# Mutations in an antibody Fv designed against a bacterial cupin

Target, a bacterial cupin: MATHFTVPHAHFTTGMSVYPVGEGAPMHKHNCDEQVTLLEGTGECEIGGVITPLAYLDSTYIPAGIFHCFRNMGTTPMRILWVYDTVRVTRTFAADGIEVEHLSPADLMGNALSQ

Starting heavy (HC) and light (LC) variable domains, each numbered sequentially: VH: QVQLQQSGADLVRPGASVKLSCTASGFSYTISMIHWVKQRPEQGLEWIGRIITASGVTKYAPKFQDKATLTADTSSNTAYLQLSSLTSEDTAVYYCGRSHSLESWGQGTTLTVSS VL: DIVMTQSQKLMSTSVGDRVSITCKASQIVGFELAWYQQKPGQSPKPLIYLLDQRYTGVPDRFTGSGSGTDFTLTINNVQSDDLADYFCLQYVKYPRTFGAGTKLELK

This is the structural model for those sequences.
């Protein structure tokens, strides 16, 4: 699962996620811009239908409203650092189309969907 | 742009096994999720399973779990579908497809199982 | 398993017409629905992913729409090159499942 933190009065949200091989961040979109950087392992991202392999320190920019996901297609755990450019983040999972608050029970259930 | 090249048509006897191949070519991408799909006129398209080529991690449809074996060789960018204990029900066109949404398809391999 | 039903097996049309091909899921699919075109002797050609997103090179006369369990592929200004089988795919759950297809032909 993810390690994240919130600083009171911050203007962004940041954290880290670690995914086992064959798992990843499921297809979703959010209300804000996001940057994601690969810190460990290898993987791929799909952003707006374009699939790009990811290596150490590759960074992605994900505009608000664009469906995207991250997949661990390698042989070791994949660690990503993510930054949202707002403090009130909502996410909409492609599997059900329902917008939920980031880190709410519904968000955590949606994020656990199988790849 | 990745292209998927499948092995040529095959005619085999009942009870035998066959190994079909799917080789990826194109710039920049050698780690992939490869799906296999069976097509028959009366039964349409049936998903067999998928493999994450770098790790060998697989998922199978229940009806194919005892029929199909998926493997991969990352050094040759090739995924394989092995079908065992062949019967006339295995006569079909078999496709490989790449990615979560099957965004790329091979040309198909016709398998005929006949006495 | 999610059953994908395309109730129309065959549709007849004329060049320039607007055609709507439907696909119904037995469970919620959300946005993870794709559409494919297949001509005789060829592999499926991807048209639409994530409900309504066109793959590169797909003409804008092809439009995906729908929600939840009810989905539509609309072809505006049908061309003779559009004569083919069309089928949907849900990729929200394993096993992946396809509709049985809708054949589009000229009157």
């Amino acid at each position: 699962m993810a390690t994240h933190f919130t600083v009171p009065h911050a203007h962004f949200t940041t954290g880290m996620s670690v995914y086992p091989v064959g798992e990843g961040a499921p297809m979703h979109k959010h209300n804000c811009d996001e940057q994601v950087t690969l810190l460990e392992g290898t993987g791929e991202c799909e952003i707006g239908g374009v699939i790009t392999p990811l290596a150490y320190l590759d960074s992605t920019y994900i505009p608000a409203g664009i469906f995207h996901c991250f997949r661990n297609m390698g042989t070791t755990p994949m660690r990503i650092l993510w930054v949202y450019d707002t403090v009130r983040v909502t996410r909409t999972f492609a599997a059900d189309g329902i917008e939920v608050e980031h880190l709410s029970p519904a968000d955590l259930m949606g994020n656990a969907l199988s790849q | 742009q990745v292209q998927l090249q499948q092995s040529g048509a095959d005619l085999v006897r009942p009870g035998a096994s066959v190994k079909l191949s799917c080789t990826a070519s194109g710039f920049s991408y050698t780690i992939s999720m490869i799906h296999w799909v069976k097509q028959r006129p009366e039964q349409g398209l049936e998903w067999i399973g998928r493999i994450i080529t770098a790790s060998g991690v697989t998922k199978y449809a229940p009806k194919f779990q005892d029929k199909a074996t998926l493997t991969a060789d990352t050094s040759s960018n090739t995924a394989y579908l092995q079908l065992s204990s062949l019967t006339s029900e295995d006569t079909a066109v078999y496709y490989c497809g790449r990615s979560h949404s099957l965004e790329s398809w091979g040309q198909g391999t016709t398998l005929t199982v006949s006495s | 398993d999610i059953v994908m039903t395309q109730s129309q097996k065959l549709m007849s049309t004329s060049v320039g017409d607007r055609v709507s091909i439907t696909c119904k899921a037995s469970q919620i699919v959300g946005f993870e629905l794709a559409w494919y075109q297949q001509k005789p002797g060829q592999s499926p050609k991807p048209l639409i992913y994530l409900l309504d997103q066109r793959y590169t090179g797909v003409p804008d006369r092809f439009t995906g729409s729908g929600s939840g369990t009810d989905f539509t592929l609309t072809i505006n200004n049908v061309q003779s090159d559009d004569l083919a089988d069309y089928f949907c795919l849900q990729y929200v759950k394993y096993p992946r499942t396809f509709g049985a297809g809708t054949k589009l032909e000229l009157k």

All structures and outcomes described here were computed, not measured.

## HC S28Y, HC A54S, LC F31L and LC L50M

LC F31 lay against target F67, A94 and G97, and LC L50 against M27 and F67. HC A54 met target G74, while HC S28 had no stable partner. Our calculations indicated that these mutations strongly disfavored complex formation. No reliable pose emerged, possibly because both side chains covering target F67 had changed.

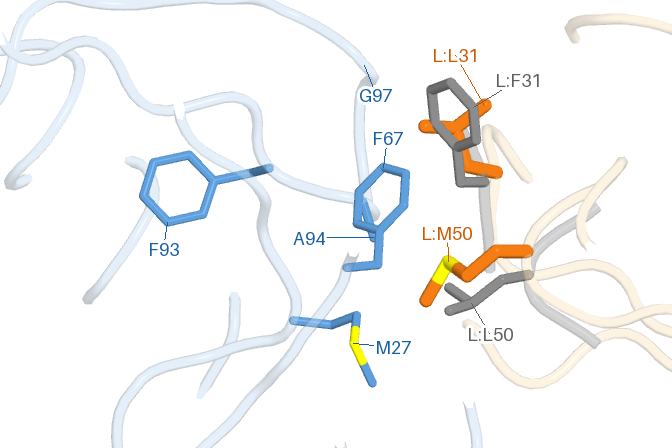
LC F31L and L50M near target M27, F67, A94 and G97, with old side chains gray, new ones orange and target residues blue. The close-ups each come from a single predicted structure, whose polar contacts are dashed; the text counts only contacts that most of the models share.

## HC Y29I, S55T and H100E

HC H100 rested on target R71, Y29 grazed E44 and P53, and S55 grazed V21, G74 and T75. The mutant was predicted to bind less well than the starting design. HC T55 reached target V21 and T75, but I29 found no partner and E100 hardly met R71. Opposite charge apparently did not replace ring packing.

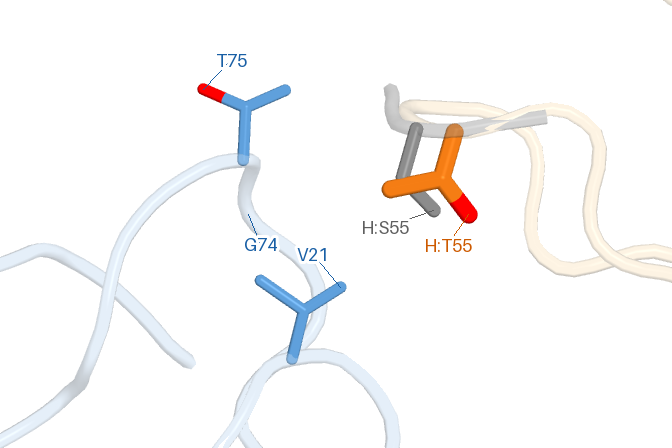
HC S55T beside target V21, G74 and T75.

## HC V57F and LC F31Y

HC V57 skimmed target V21, and LC F31 combined its ring contacts with a backbone hydrogen bond to target A94. Predicted binding was about the same, so the starting design remained the current lead. LC Y31 preserved those interactions, while HC F57 gained packing on target V21 and HC I52 lost G22, perhaps an even trade.

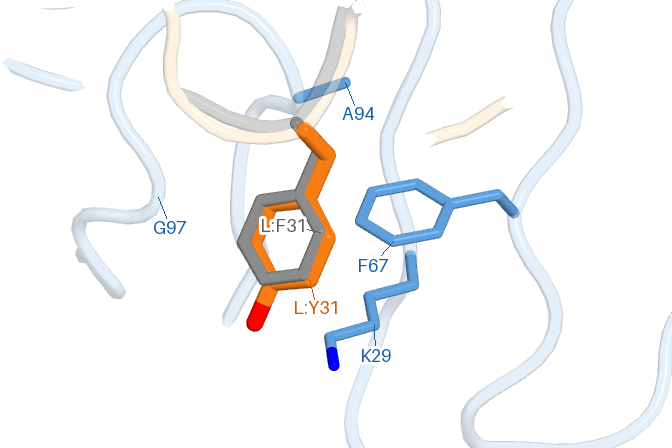
LC F31Y with target K29, F67, A94 and G97.

## HC E103Q and LC E32L

HC E103 lay at the fringe of target G49 and I51, and LC E32 touched A94. Calculations indicated that the pair favored complex formation, and it became the current lead. LC L32 spanned target M27, A94 and A95, a nonpolar patch that plausibly suited leucine better than a carboxylate. HC Q103 remained peripheral, though its contribution was not separated.

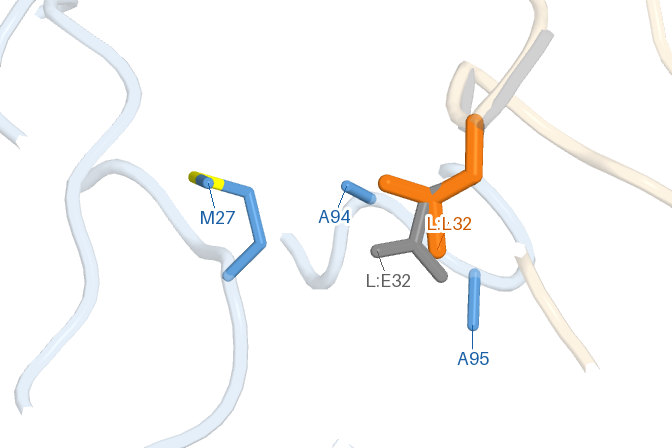
LC E32L against target M27, A94 and A95.

## HC I52T, HC S99G and LC L32S

HC I52 contacted target M73, HC S99 brushed I51, and LC L32 covered the nonpolar patch. This mutant was expected to be far less able to bind. HC T52 kept target M73 and new contacts formed at I51 and E46, but LC S32 lost M27 and scarcely reached A94 and A95. Serine was probably too small and polar.

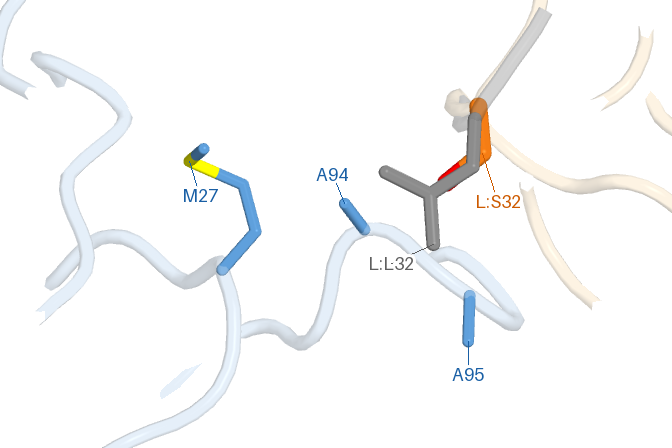
LC L32S near target M27, A94 and A95.

## HC A54S, LC V29W and LC V92T

HC A54 met target G74, LC V29 skimmed A94 and A95, and LC V92 sat against A95. Relative to the current lead, predicted binding was much worse. HC S54 hydrogen-bonded to the backbone of target M73 and G74, LC T92 retained A95, and LC W29 only grazed it. These contacts did not explain the drop.

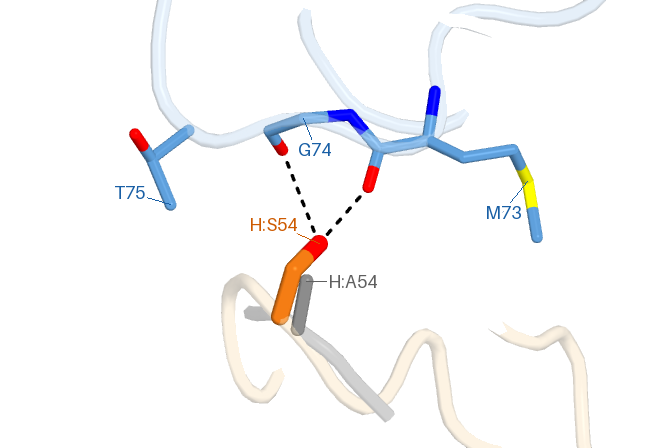
HC A54S beside target M73, G74 and T75.

## LC L32F and Y49H

LC L32 covered target M27, A94 and A95, while framework residue LC Y49 lay on G48 and G49 and hydrogen-bonded to the G48 backbone. Calculations indicated that the mutations strongly disfavored association. The complex could not be placed with confidence. Phenylalanine may have crowded the patch, or histidine covered the glycines poorly.

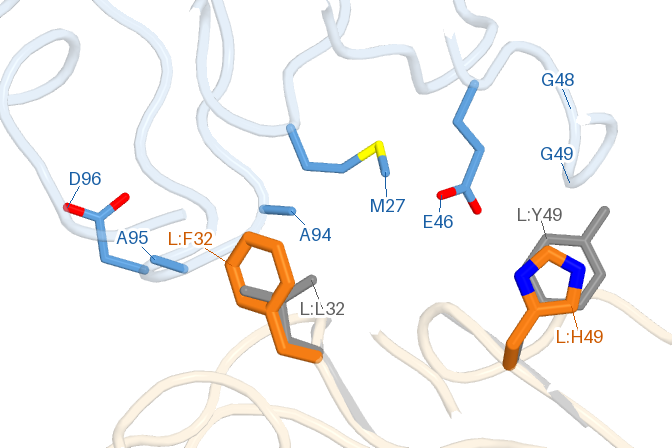
LC L32F and Y49H, overlaid on the earlier pose, near target M27, G48, G49, A94 and A95.

## HC S55D, HC S99L and LC Y49R

HC S55 and S99 made only glancing contacts, whereas LC Y49 covered target G48 and G49. The mutant was expected to bind far less well. No dependable pose was obtained. Flexible, charged arginine may have been a poor substitute for a flat ring against exposed backbone.

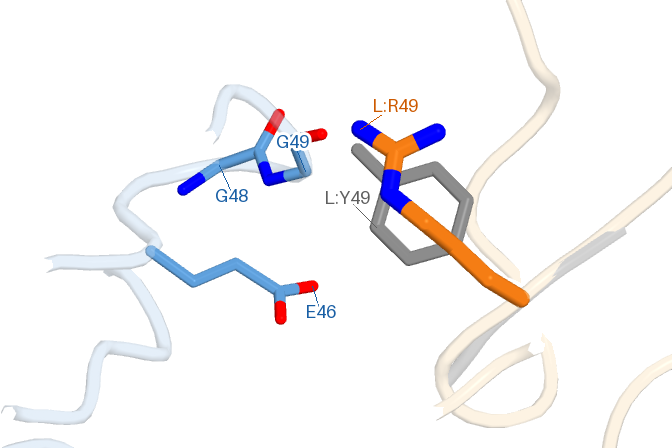
LC Y49R, overlaid on the earlier pose, beside target E46, G48 and G49.

## HC H100Y and LC Y49F

HC H100 touched target R71 and Q115, and LC Y49 hydrogen-bonded to the backbone of target G48. This mutant was predicted to bind better and became the current lead. Both new rings kept their predecessors' packing partners. LC F49 lacked the hydrogen bond, suggesting that the hydroxyl was dispensable, but the contacts did not reveal the source of the gain.

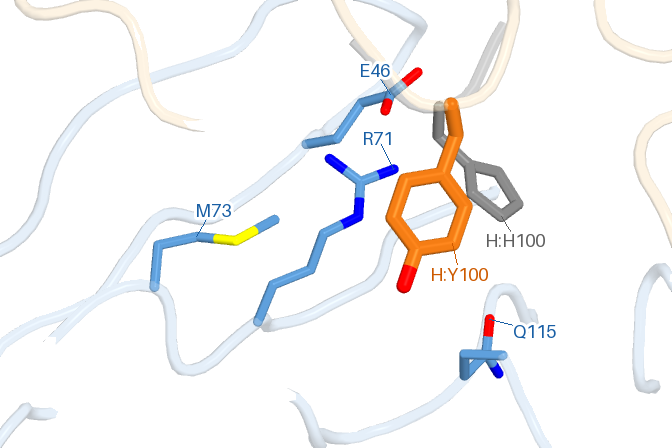
HC H100Y among target E46, R71, M73 and Q115.

## HC I52Y, HC A54Q and LC F31W

HC I52 contacted target M73, HC A54 met G74, and LC F31 lay against F67, A94 and G97. Calculations indicated that enlarging all three disfavored complex formation. HC Y52 added target G22 and HC Q54 shifted to M73, but LC W31 lost G97 and HC Y100 lost Q115. The extra bulk may have disturbed the fit.

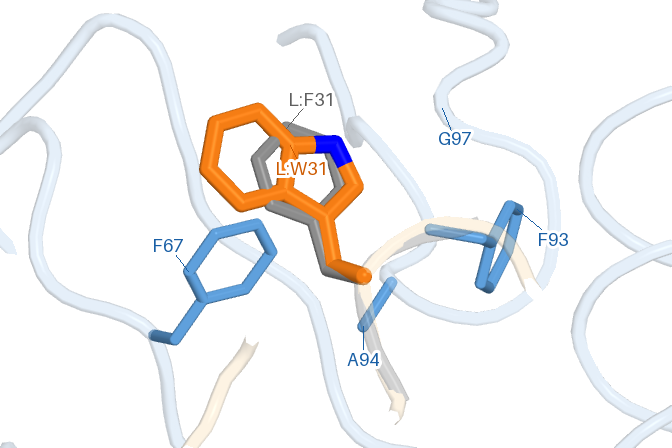
LC F31W with target F67, F93, A94 and G97.

## HC I31P, V57I and Y100H

HC I31 and V57 had no persistent partners in the current lead, and HC Y100 lay against target R71 and Q115. The mutant was expected to be better able to bind and was carried forward. HC P31 reached target M73, I57 reached V21, and the restored H100 both packed against and hydrogen-bonded to R71. Any of these could have helped.

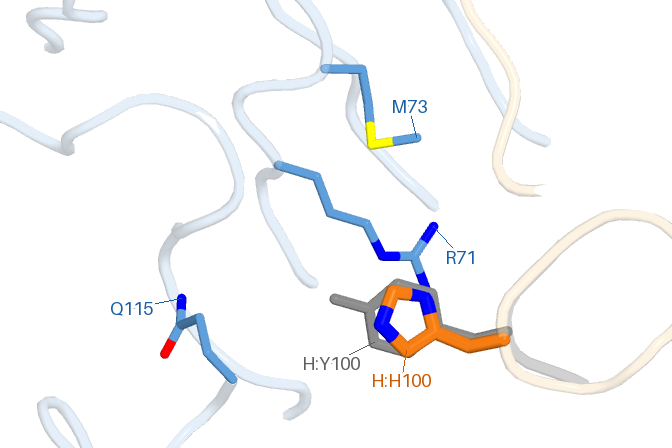
HC Y100H near target R71, M73 and Q115.

## HC P31Y, HC H100W and LC L32M

HC P31 touched target M73, HC H100 engaged R71, and LC L32 spanned M27, A94 and A95. Against the current lead, predicted binding was worse. HC Y31 added target T42 and G74, but HC W100 lacked the R71 hydrogen bond, LC M32 lost A95, and HC Q103 lost a hydrogen bond to the G49 backbone. These losses perhaps outweighed the added packing.

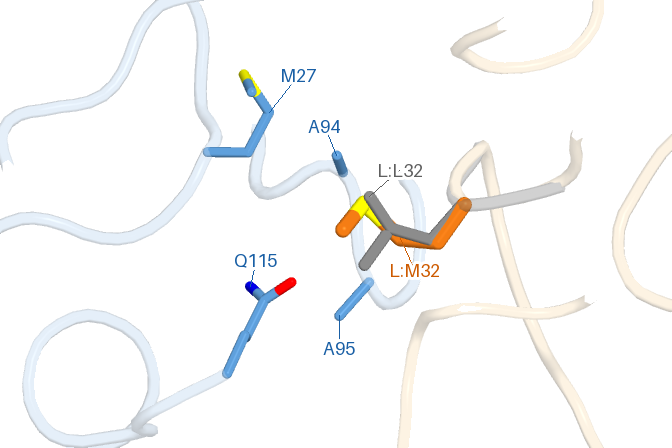
LC L32M near target M27, A94, A95 and Q115.

## HC I52T and S99H

HC I52 rested on target M73, and S99 brushed I51. Calculations indicated that the pair disfavored association. HC T52 retained target M73 and H99 packed against I51, yet HC A54 lost G74 and HC Q103 lost its bond to G49. The cost may have come through these neighboring contacts.

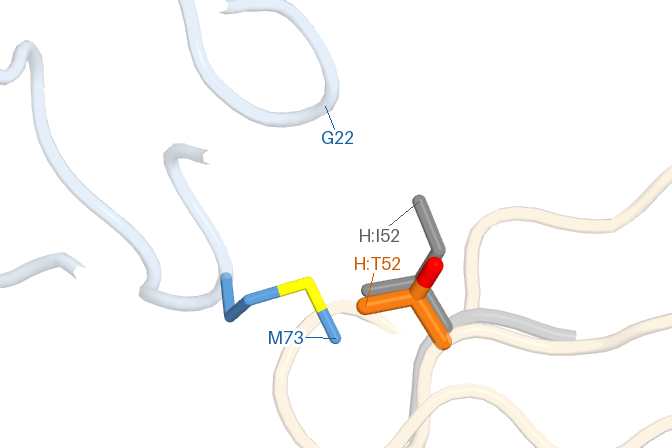
HC I52T beside target G22 and M73.

## LC F31S, L32V, L50G and V92F

Together, the original residues covered target M27, F67, A94, A95 and G97. The mutant was expected to be far less able to bind. Its placement was uncertain, probably because shrinking LC F31, L32 and L50 removed much of the hydrophobic contact surface.

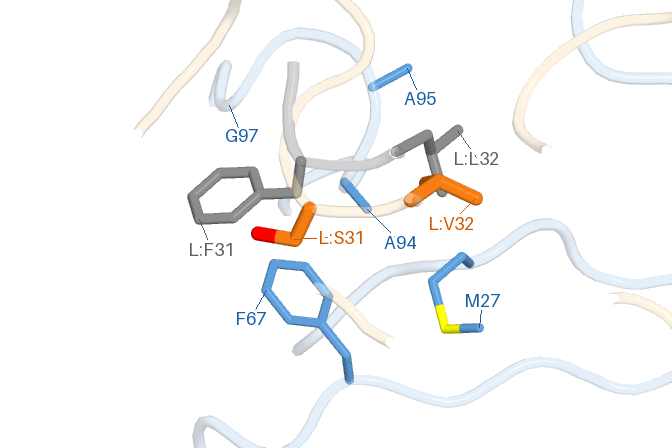
LC F31S and L32V near target M27, F67, A94, A95 and G97.

## HC S32L, S55L and Q103E

HC S32 grazed target M73, S55 grazed V21 and G74, and Q103 hydrogen-bonded to the G49 backbone. Predicted binding fell far below that of the current lead. No trustworthy pose resulted. The leucines may have been too bulky, and glutamate would lack the amide donor of glutamine.

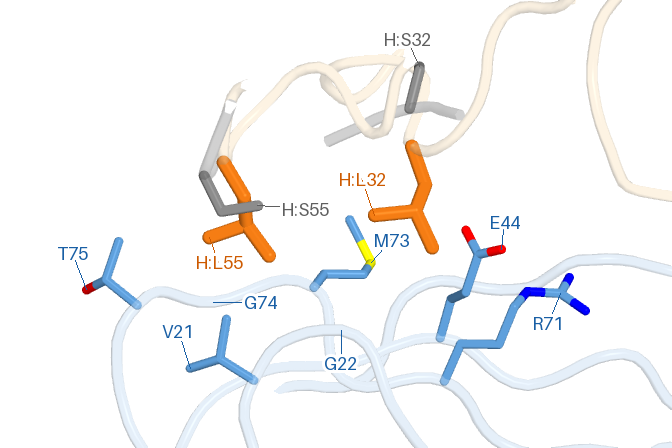
HC S55L and S32L near target V21, E44, M73 and G74.

## HC R50Y, I52M, A54K and R98E

HC I52 contacted target M73, A54 met G74, R98 skimmed I51, and R50 had no stable partner. Calculations indicated that these mutations favored complex formation, and they were retained. HC M52 bridged target G22 and M73, while Y50, K54 and E98 made little or no contact. HC Y29 gained target I51, and HC S32 gained M73 and a hydrogen bond to E44, although HC P31 and Q103 lost contacts. The benefit may have been partly indirect, through loop repositioning.

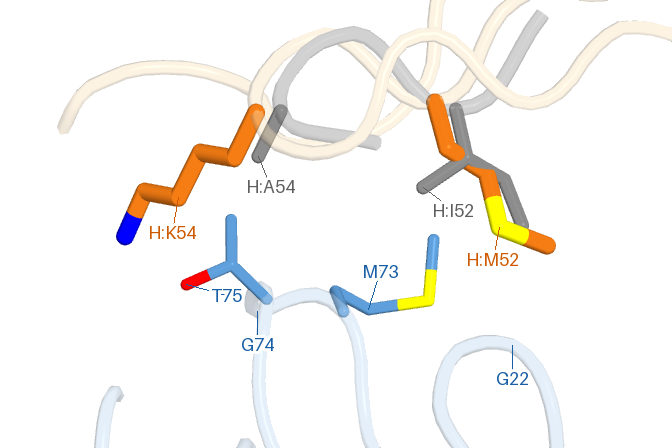
HC I52M and A54K beside target G22, M73, G74 and T75.

## Final design and target preferences

The last mutant was the best overall, with a confidently modelled interface and far better predicted binding than the start. It carried HC I31P, R50Y, I52M, A54K, V57I, R98E and E103Q, with LC E32L and Y49F.

Final sequences: VH: QVQLQQSGADLVRPGASVKLSCTASGFSYTPSMIHWVKQRPEQGLEWIGYIMTKSGITKYAPKFQDKATLTADTSSNTAYLQLSSLTSEDTAVYYCGESHSLQSWGQGTTLTVSS VL: DIVMTQSQKLMSTSVGDRVSITCKASQIVGFLLAWYQQKPGQSPKPLIFLLDQRYTGVPDRFTGSGSGTDFTLTINNVQSDDLADYFCLQYVKYPRTFGAGTKLELK

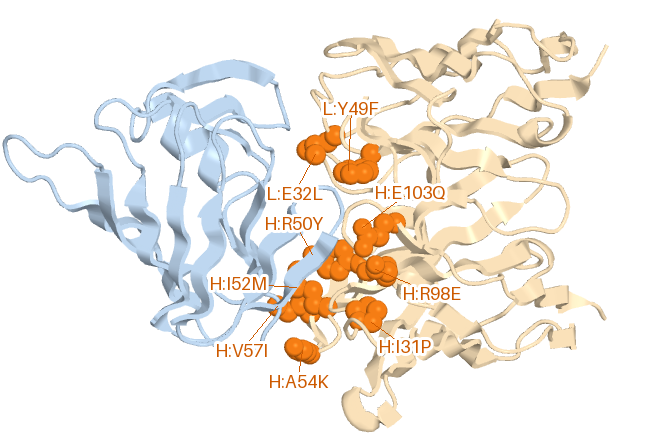
The final complex, with the target pale blue, the binder pale orange and side chains that differ from the start as orange spheres.

Because mutations were made in groups, preferences at single positions remained inferences. On the light chain, the predictions favored hydrophobic cover for target M27, F67, A94 and A95, using phenylalanine or tyrosine at LC 31, leucine at LC 32 and 50, and valine at LC 92. A six-membered aromatic ring at LC 49 suited target G48 and G49. Backbone hydrogen bonds joined LC G30 and F31 to target A95 and A94, while LC Y94 and R96 held target Q115.

On the heavy chain, the predictions favored nonpolar side chains at HC 33, 52 and 57 around target V21, G22 and M73, serine at HC 32 for E44, and histidine or tyrosine at HC 100 against R71. They argued against shrinking the light chain's hydrophobic side chains, placing charge at LC 32 or 49, and using threonine at HC 52 or tryptophan at LC 31 or HC 100. Added contacts alone did not ensure better predicted binding.